# Mutating a nanobody against an FtsK gamma domain-containing protein

The target is an FtsK gamma domain-containing protein from unclassified Hydrogenophilales, possibly a single domain of it.

Target sequence: MGIKNPSLQDALEVLLQRQREHGKPVIDYPISLLQRRLRLGYACAVSLMGELKLLGFVRTISETAVQLTFSPTEQDSP

Starting nanobody, numbered sequentially along the chain: EVQLVESGGGLVQPGGSLRLSCAASDYDFSSYLMGWYRQAPGKGREFVAAILVGGVRLYADSVKGRFTISRDNSKNTVYLQMNSLRAEDTAVYYCAAISSLDSDLLYWGQGTQVTVSS

Predicted starting complex, target first:
Amino acid sequence: MGIKNPSLQDALEVLLQRQREHGKPVIDYPISLLQRRLRLGYACAVSLMGELKLLGFVRTISETAVQLTFSPTEQDSP
Amino acid sequence: EVQLVESGGGLVQPGGSLRLSCAASDYDFSSYLMGWYRQAPGKGREFVAAILVGGVRLYADSVKGRFTISRDNSKNTVYLQMNSLRAEDTAVYYCAAISSLDSDLLYWGQGTQVTVSS
Repeated sequence: MGIKNPSLQDALEVLLQRQREHGKPVIDYPISLLQRRLRLGYACAVSLMGELKLLGFVRTISETAVQLTFSPTEQDSP
Repeated sequence: EVQLVESGGGLVQPGGSLRLSCAASDYDFSSYLMGWYRQAPGKGREFVAAILVGGVRLYADSVKGRFTISRDNSKNTVYLQMNSLRAEDTAVYYCAAISSLDSDLLYWGQGTQVTVSS
């Protein structure tokens, strides 16, 4: 299952990778990021970001940035 | 079509623990992102925790350190271990399944009530 039809999982992994790279929960220009990393047109990236917002994974903080509402756990003993 | 059935809710005192279960009927359970959401009276539905395909676990800040999500793909079940419960955790808890292959496939369970009261 390549990247022909990116899923919410794919989008979340892109955002998590950016968070790891930059060490902060704020993602600047997230539509452009999704477009580049997932090879999406603008409308598709906007739609996917809308789903992320509706499901509560991101919160809009400005016209150009979103904040992740979560952080992955680095360590979690069962 | 995925059917999700939550169980394990109940009444518990503050500081107590509960473990919620969500059994899925789908034969390809491992391809789904699984999540827990909750809805308190008078409020909208709130993200609680998710476990991605591949095992990455995500938590809302309000529950991080107190709740643990896990999944057992051999039993088609996702769990939410809730420790150090507070009155503000009182809500109906919903299980959600999201296809990792098609972002249009989102399924919800019927919910299980969790009440934290002294």

All structures and binding outcomes here are computed predictions, not measurements.

## R57H, L58E and L101W

Binder L58 rests against target L16, F57 and F70, while binder R57 grazes target D76 and binder L101 has no stable partner. With all three mutated, engagement with the target will likely be severely impaired. No reliable binding mode emerges. Putting a charged glutamate in a hydrophobic patch is a plausible cause, though it is not tested alone.

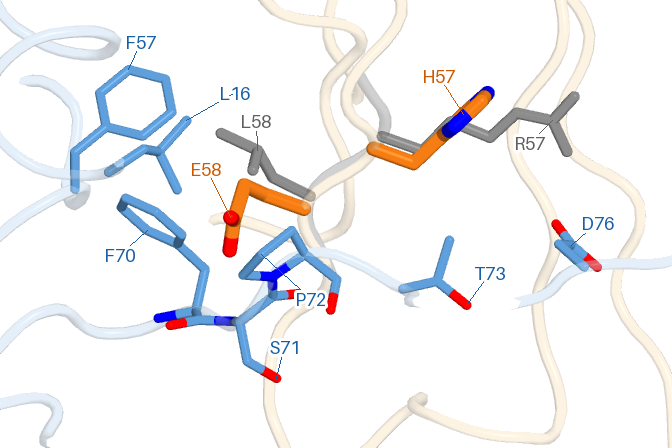
L58E and R57H, laid onto the earlier pose near target L16, F57, F70 and D76, with old side chains gray, new ones orange and target residues blue. Only one of the repeated predictions is pictured each time, with dashes for its possible hydrogen bonds; the text counts only contacts that most of the models share.

## A50S, L58F and S100K

Binder A50 joins L58 in touching target F57, and the binder's S100 backbone hydrogen-bonds to target S7. Under these mutations, predicted affinity goes down sharply. The model finds no dependable placement. A polar serine and a bulky ring may both fit poorly beside target F57.

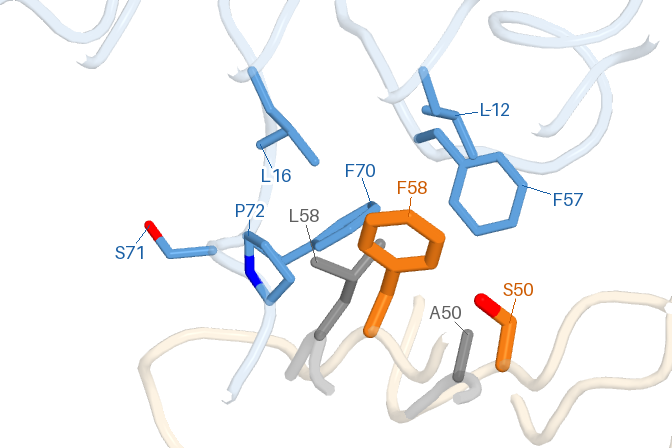
L58F and A50S near target L16, F57 and F70.

## L33V, R57K and L58P

Binder L33 only brushes target Q9 and L12, so L58 holds the main contacts of the three. This variant's predicted affinity decreases greatly, and its position on the target is uncertain. Proline may distort the CDR2 strand while giving up leucine's reach.

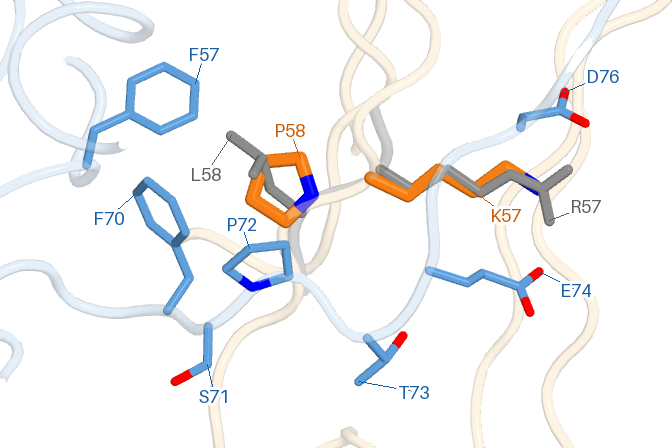
L58P and R57K near target F57, F70 and D76.

## L52Q, R57M and L58F

Binder L52 lies against target Q9 and L12, and is replaced along with R57 and L58. The prediction: a much worse binder. No convincing complex forms, possibly because both of these CDR2 leucines lose their hydrophobic fit at once.

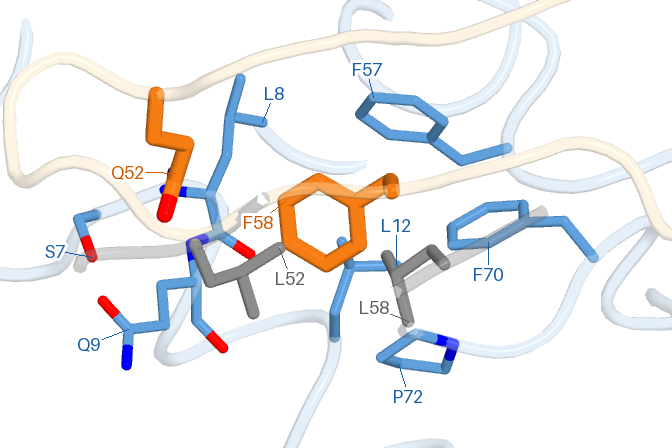
L58F and L52Q near target Q9, L12, F57 and F70.

## L58I, I98S and S100R

Binder I98 touches target L8 and L55, L58 covers its hydrophobic patch, and S100 bonds to target S7. If the binder takes on these mutations, its engagement will likely be about the same. The starting design stays the best so far.

Binder I58 keeps leucine's partners and adds target P72, suggesting that a similar aliphatic shape is tolerated. Binder R100 forms salt bridges with target D10 and E13, but S98 loses target L55. Gains and losses may cancel.

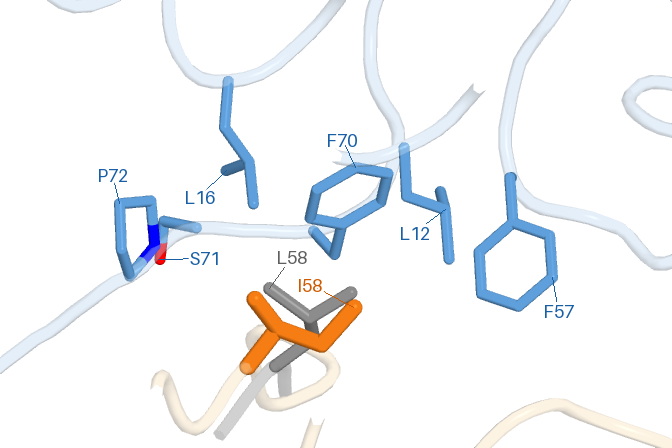
L58I near target L16, F57, F70 and P72.

## L52W and R57P

Binder L52 sits on target Q9 and L12, and binder R57 is marginal to the interface. Under this pair, computed affinity goes down steeply, with no trustworthy pose. Tryptophan may be too large, or proline may disturb the strand.

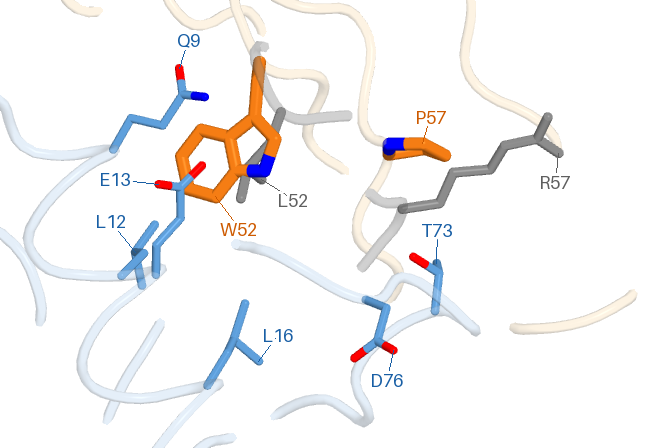
L52W and R57P near target Q9, L12 and D76.

## L52F, S100N and S103H

Binder S100 and S103 both meet target S7, next to L52's site on target Q9 and L12. The variant's modelled affinity decreases. Binder F52 keeps the same partners and H103 hydrogen-bonds to target E51. However, N100 loses the bond to target S7 and binder V53 no longer rests against target Q9, so a looser hold on this loop and helix may outweigh the gain.

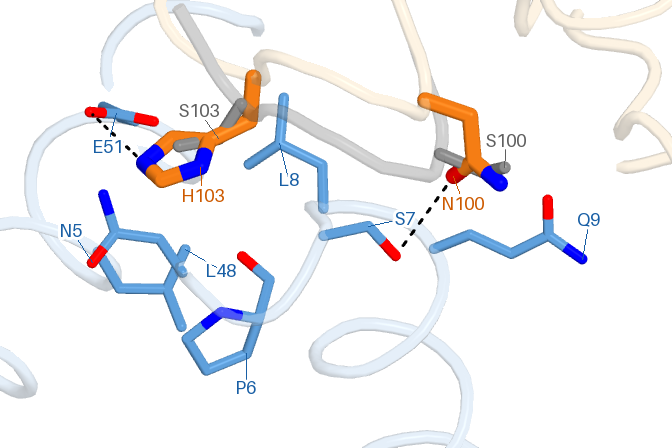
S103H and S100N near target S7, L8 and E51.

## L33E, L52S and L101Q

Of these binder leucines, only L52 is firmly engaged, with target Q9 and L12. The expected result: a far worse binder. It has no well-defined pose. Polar replacements at 33 and 52 probably remove hydrophobic cover from target L12.

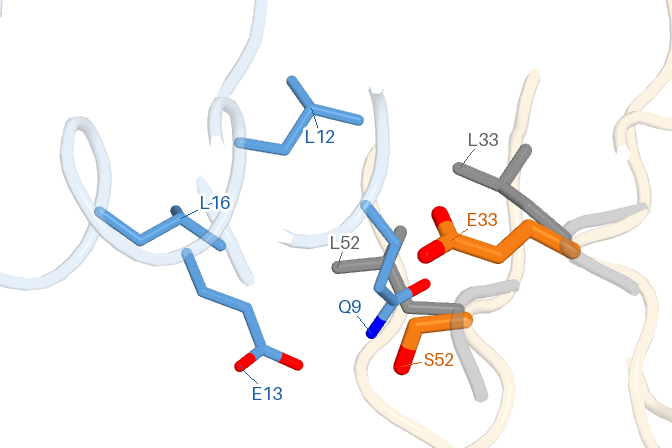
L52S and L33E, laid onto the earlier pose near target Q9 and L12.

## Y59V and S103R

Binder Y59 skims target T69, F70 and S71, and binder S103 touches target S7. With both mutations, engagement will likely be enhanced, and this becomes the best design so far.

Binder R103 forms a salt bridge with target E51, hydrogen-bonds to S47 and lies along L48. Arginine's length and charge seem suited to this partly hydrophobic, partly acidic surface. Binder V59 and D61 make backbone hydrogen bonds with target S71 and T69 respectively, pairing along the target's strand. Either mutation could contribute.

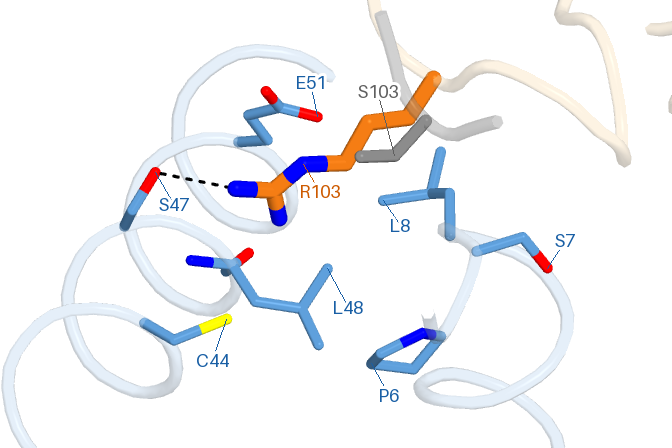
S103R near target S47, L48 and E51.

## L33V, I98V and S100Q

In the updated design, binder L33 touches target Q9, I98 touches target L8, and S100 scarcely reaches target S7. Under these mutations, predicted affinity goes up, and all three are carried forward.

Both valines contact target L8. Binder Q100 hydrogen-bonds to target S7, and binder R103 gains a bond to the target's P6 backbone. Smaller hydrophobic residues may let the helix settle closer while glutamine reaches the loop before it.

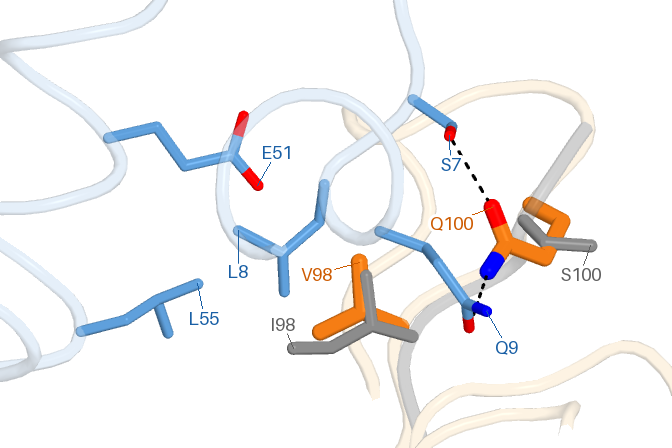
S100Q and I98V near target S7, L8 and Q9.

## V56I, D104T and L106I

Binder V56 is barely within reach of target L16 and D76. Binder D104 lies close to the like-charged target E51, and L106 touches target L55. The variant's predicted affinity increases, making it the best design so far.

Binder I56 now leans on target D76, and I106 keeps target L55. Binder T104 has no lasting contact, so any benefit there probably comes from removing repulsion. The separate contributions are unresolved.

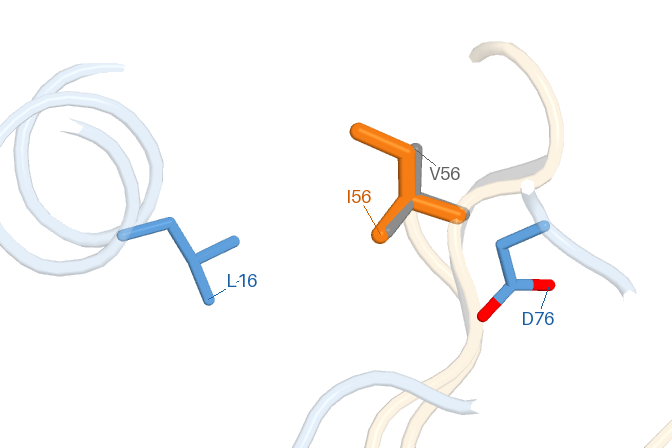
V56I near target L16 and D76.

## R57T and Q100R

Binder R57 is now well engaged, with a backbone bond to target T73, a hydrogen bond to Q75 and a salt bridge to D76. Binder Q100 bonds to target S7 and the Q9 backbone. The prediction for this pair: a worse binder.

Binder T57 holds target T73 but loses Q75 and D76, and R100 hardly meets target S7. Threonine apparently lacks the reach and charge for the target's tail, and arginine does not reproduce glutamine's bonds.

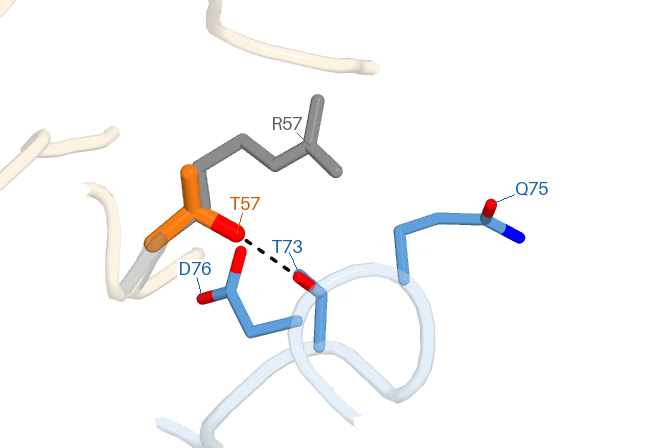
R57T near target T73, Q75 and D76.

## V33L, I56R and Q100S

Binder V33 contacts target L8, I56 contacts target D76, and Q100 bonds to target S7 and Q9. If the binder takes on these mutations, its engagement will likely be impaired.

Binder R56 gains a salt bridge with target E13 but also approaches the positive R20. Binder L33 and S100 make only glancing contacts, and L52 loses target L12. The new charge pair seems insufficient to cover these costs.

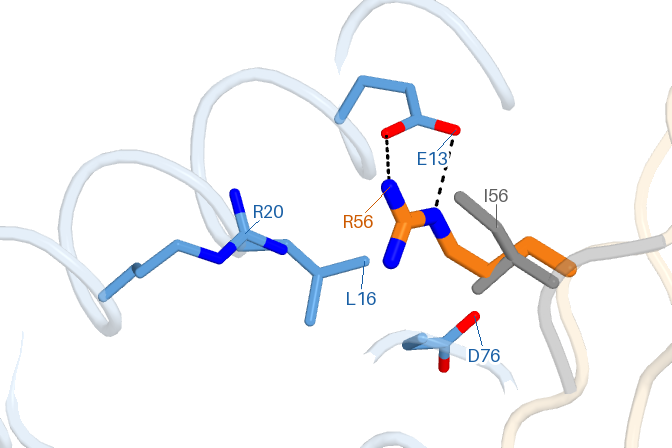
I56R near target E13, L16, R20 and D76.

## R57T, Q100S and R103S

Binder R57 and R103 form salt bridges with target D76 and E51 respectively, and Q100 holds target S7 and Q9. Under these mutations, modelled affinity goes down markedly.

Binder T57, S100 and S103 still hydrogen-bond to target T73, S7 and E51, in that order. Both salt bridges are gone, however, and short hydroxyl side chains probably cannot replace the charge and contact area of the long ones.

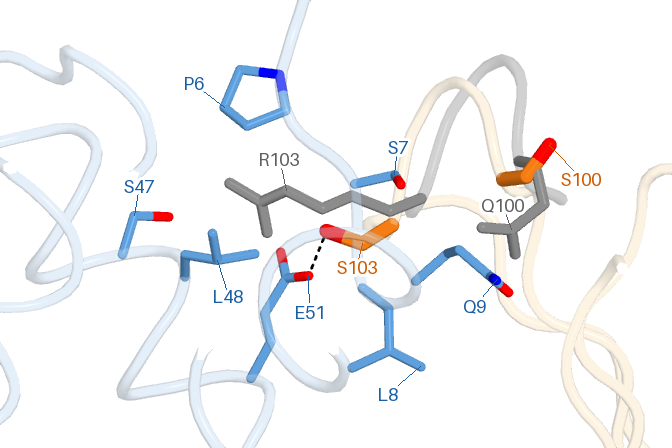
R103S and Q100S near target S7, Q9, L48 and E51.

## V33M, A50L and L58W

Binder V33 touches target L8 and A50 touches target F57, while L58 now spans target L12, L16, F57, F70 and P72. This variant's computed affinity decreases greatly.

Binder M33 and L50 both reach target F57, but W58 loses it. Binder F47 also parts from target G56, and L52 from target L12. Enlarging all three side chains likely crowds the hydrophobic core and displaces neighbors.

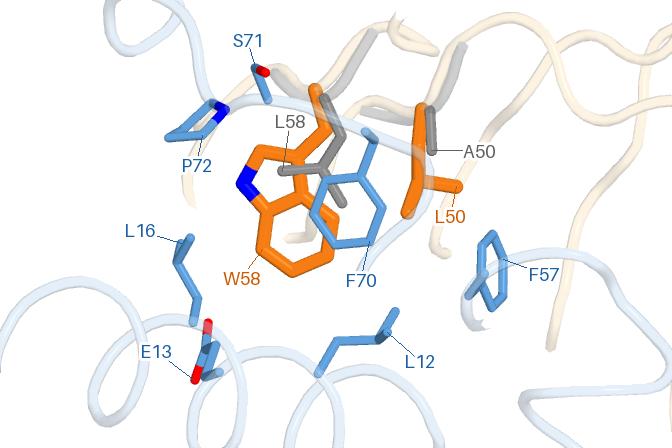
L58W and A50L near target L12, L16, F57 and F70.

## R57P, Q100R and R103S

The original binder residues hold the target's T73–D76 stretch, S7 and E51, respectively. The expected outcome: a worse binder.

Binder P57, which has no backbone NH, loses the hydrogen bonds to the target's tail. Binder R100 sits near the like-charged target K4, and S103 contacts only target L8. Lost polar bonds and added repulsion could each be responsible.

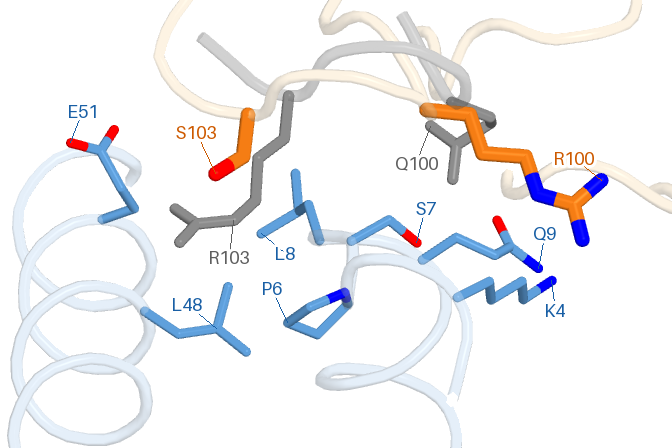
R103S and Q100R near target K4, S7, L8 and E51.

## R57T, L58Y and V98M

Binder R57 grips the target's tail, L58 fills the hydrophobic patch, and V98 touches target L8. With these mutations, engagement will likely be strongly impaired.

Binder Y58 hydrogen-bonds to target E13 but leaves L12 and F57, again suggesting that a ring fits poorly here. Binder T57 gives up target Q75 and D76. Binder M98 reaches target L55, apparently without compensating.

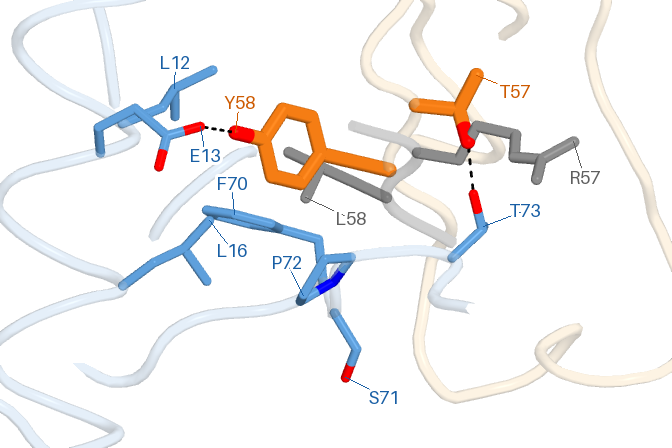
L58Y and R57T near target E13, L16, F70 and T73.

## V98I and R103S

Binder V98 touches target L8, and R103 engages target P6, S7, L48 and E51. Under this pair, predicted affinity goes down.

Binder I98 adds target L55, but V33 loses target L8, and S103 is left with only faint contacts. Losing the E51 salt bridge is a likely cause, although the isoleucine may contribute.

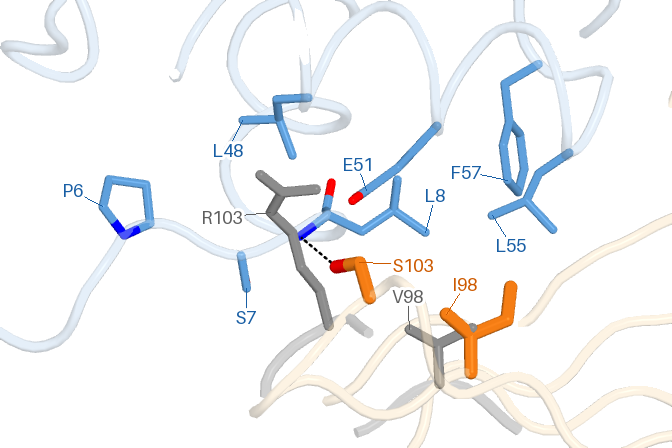
R103S and V98I near target L8, L48, E51 and L55.

## The best design and what the target favors

The best design overall carries L33V, V56I, Y59V, I98V, S100Q, S103R, D104T and L106I. It is predicted to bind far better than the start, with a confidently modelled interface.

Final sequence: EVQLVESGGGLVQPGGSLRLSCAASDYDFSSYVMGWYRQAPGKGREFVAAILVGGIRLVADSVKGRFTISRDNSKNTVYLQMNSLRAEDTAVYYCAAVSQLDRTLIYWGQGTQVTVSS

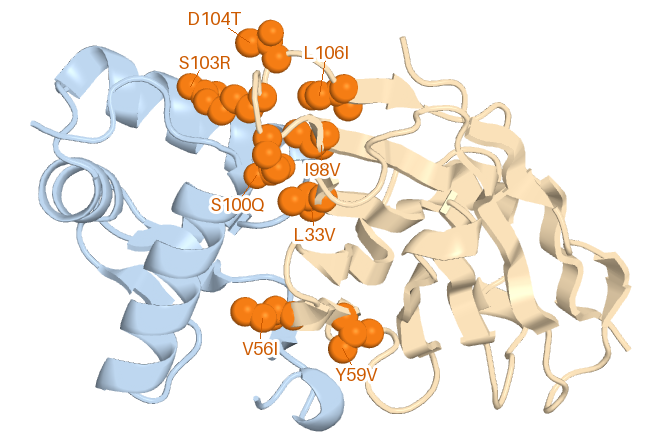
The whole final complex, with the target pale blue, the binder pale orange and side chains that differ from the start as orange spheres.

The predictions favor a closely fitted, largely aliphatic core. Binder L58 covers target L12, L16, F57, F70 and P72, and isoleucine is the only replacement seen in a variant that holds its ground. Binder L52 suits target Q9 and L12, while small A50 and framework F47 meet target F57. Valines at binder 33 and 98 fit target L8, and binder Y37 and I106 cover target L55.

Around this core, they favor long polar side chains: binder R103 for target E51, R57 for target Q75 and D76, and Q100 for target S7 and the Q9 backbone. Backbone bonds from binder 57, 59 and 61 to target T73, S71 and T69 secure the edge, and a neutral binder residue 104 avoids repelling target E51.

They disfavor rings or charge at binder 58, polar or aromatic replacements at 52, proline at 57 or 58, added bulk in the core, and shortening either arginine. Every mutation was made alongside others, so these preferences are inferred from combinations.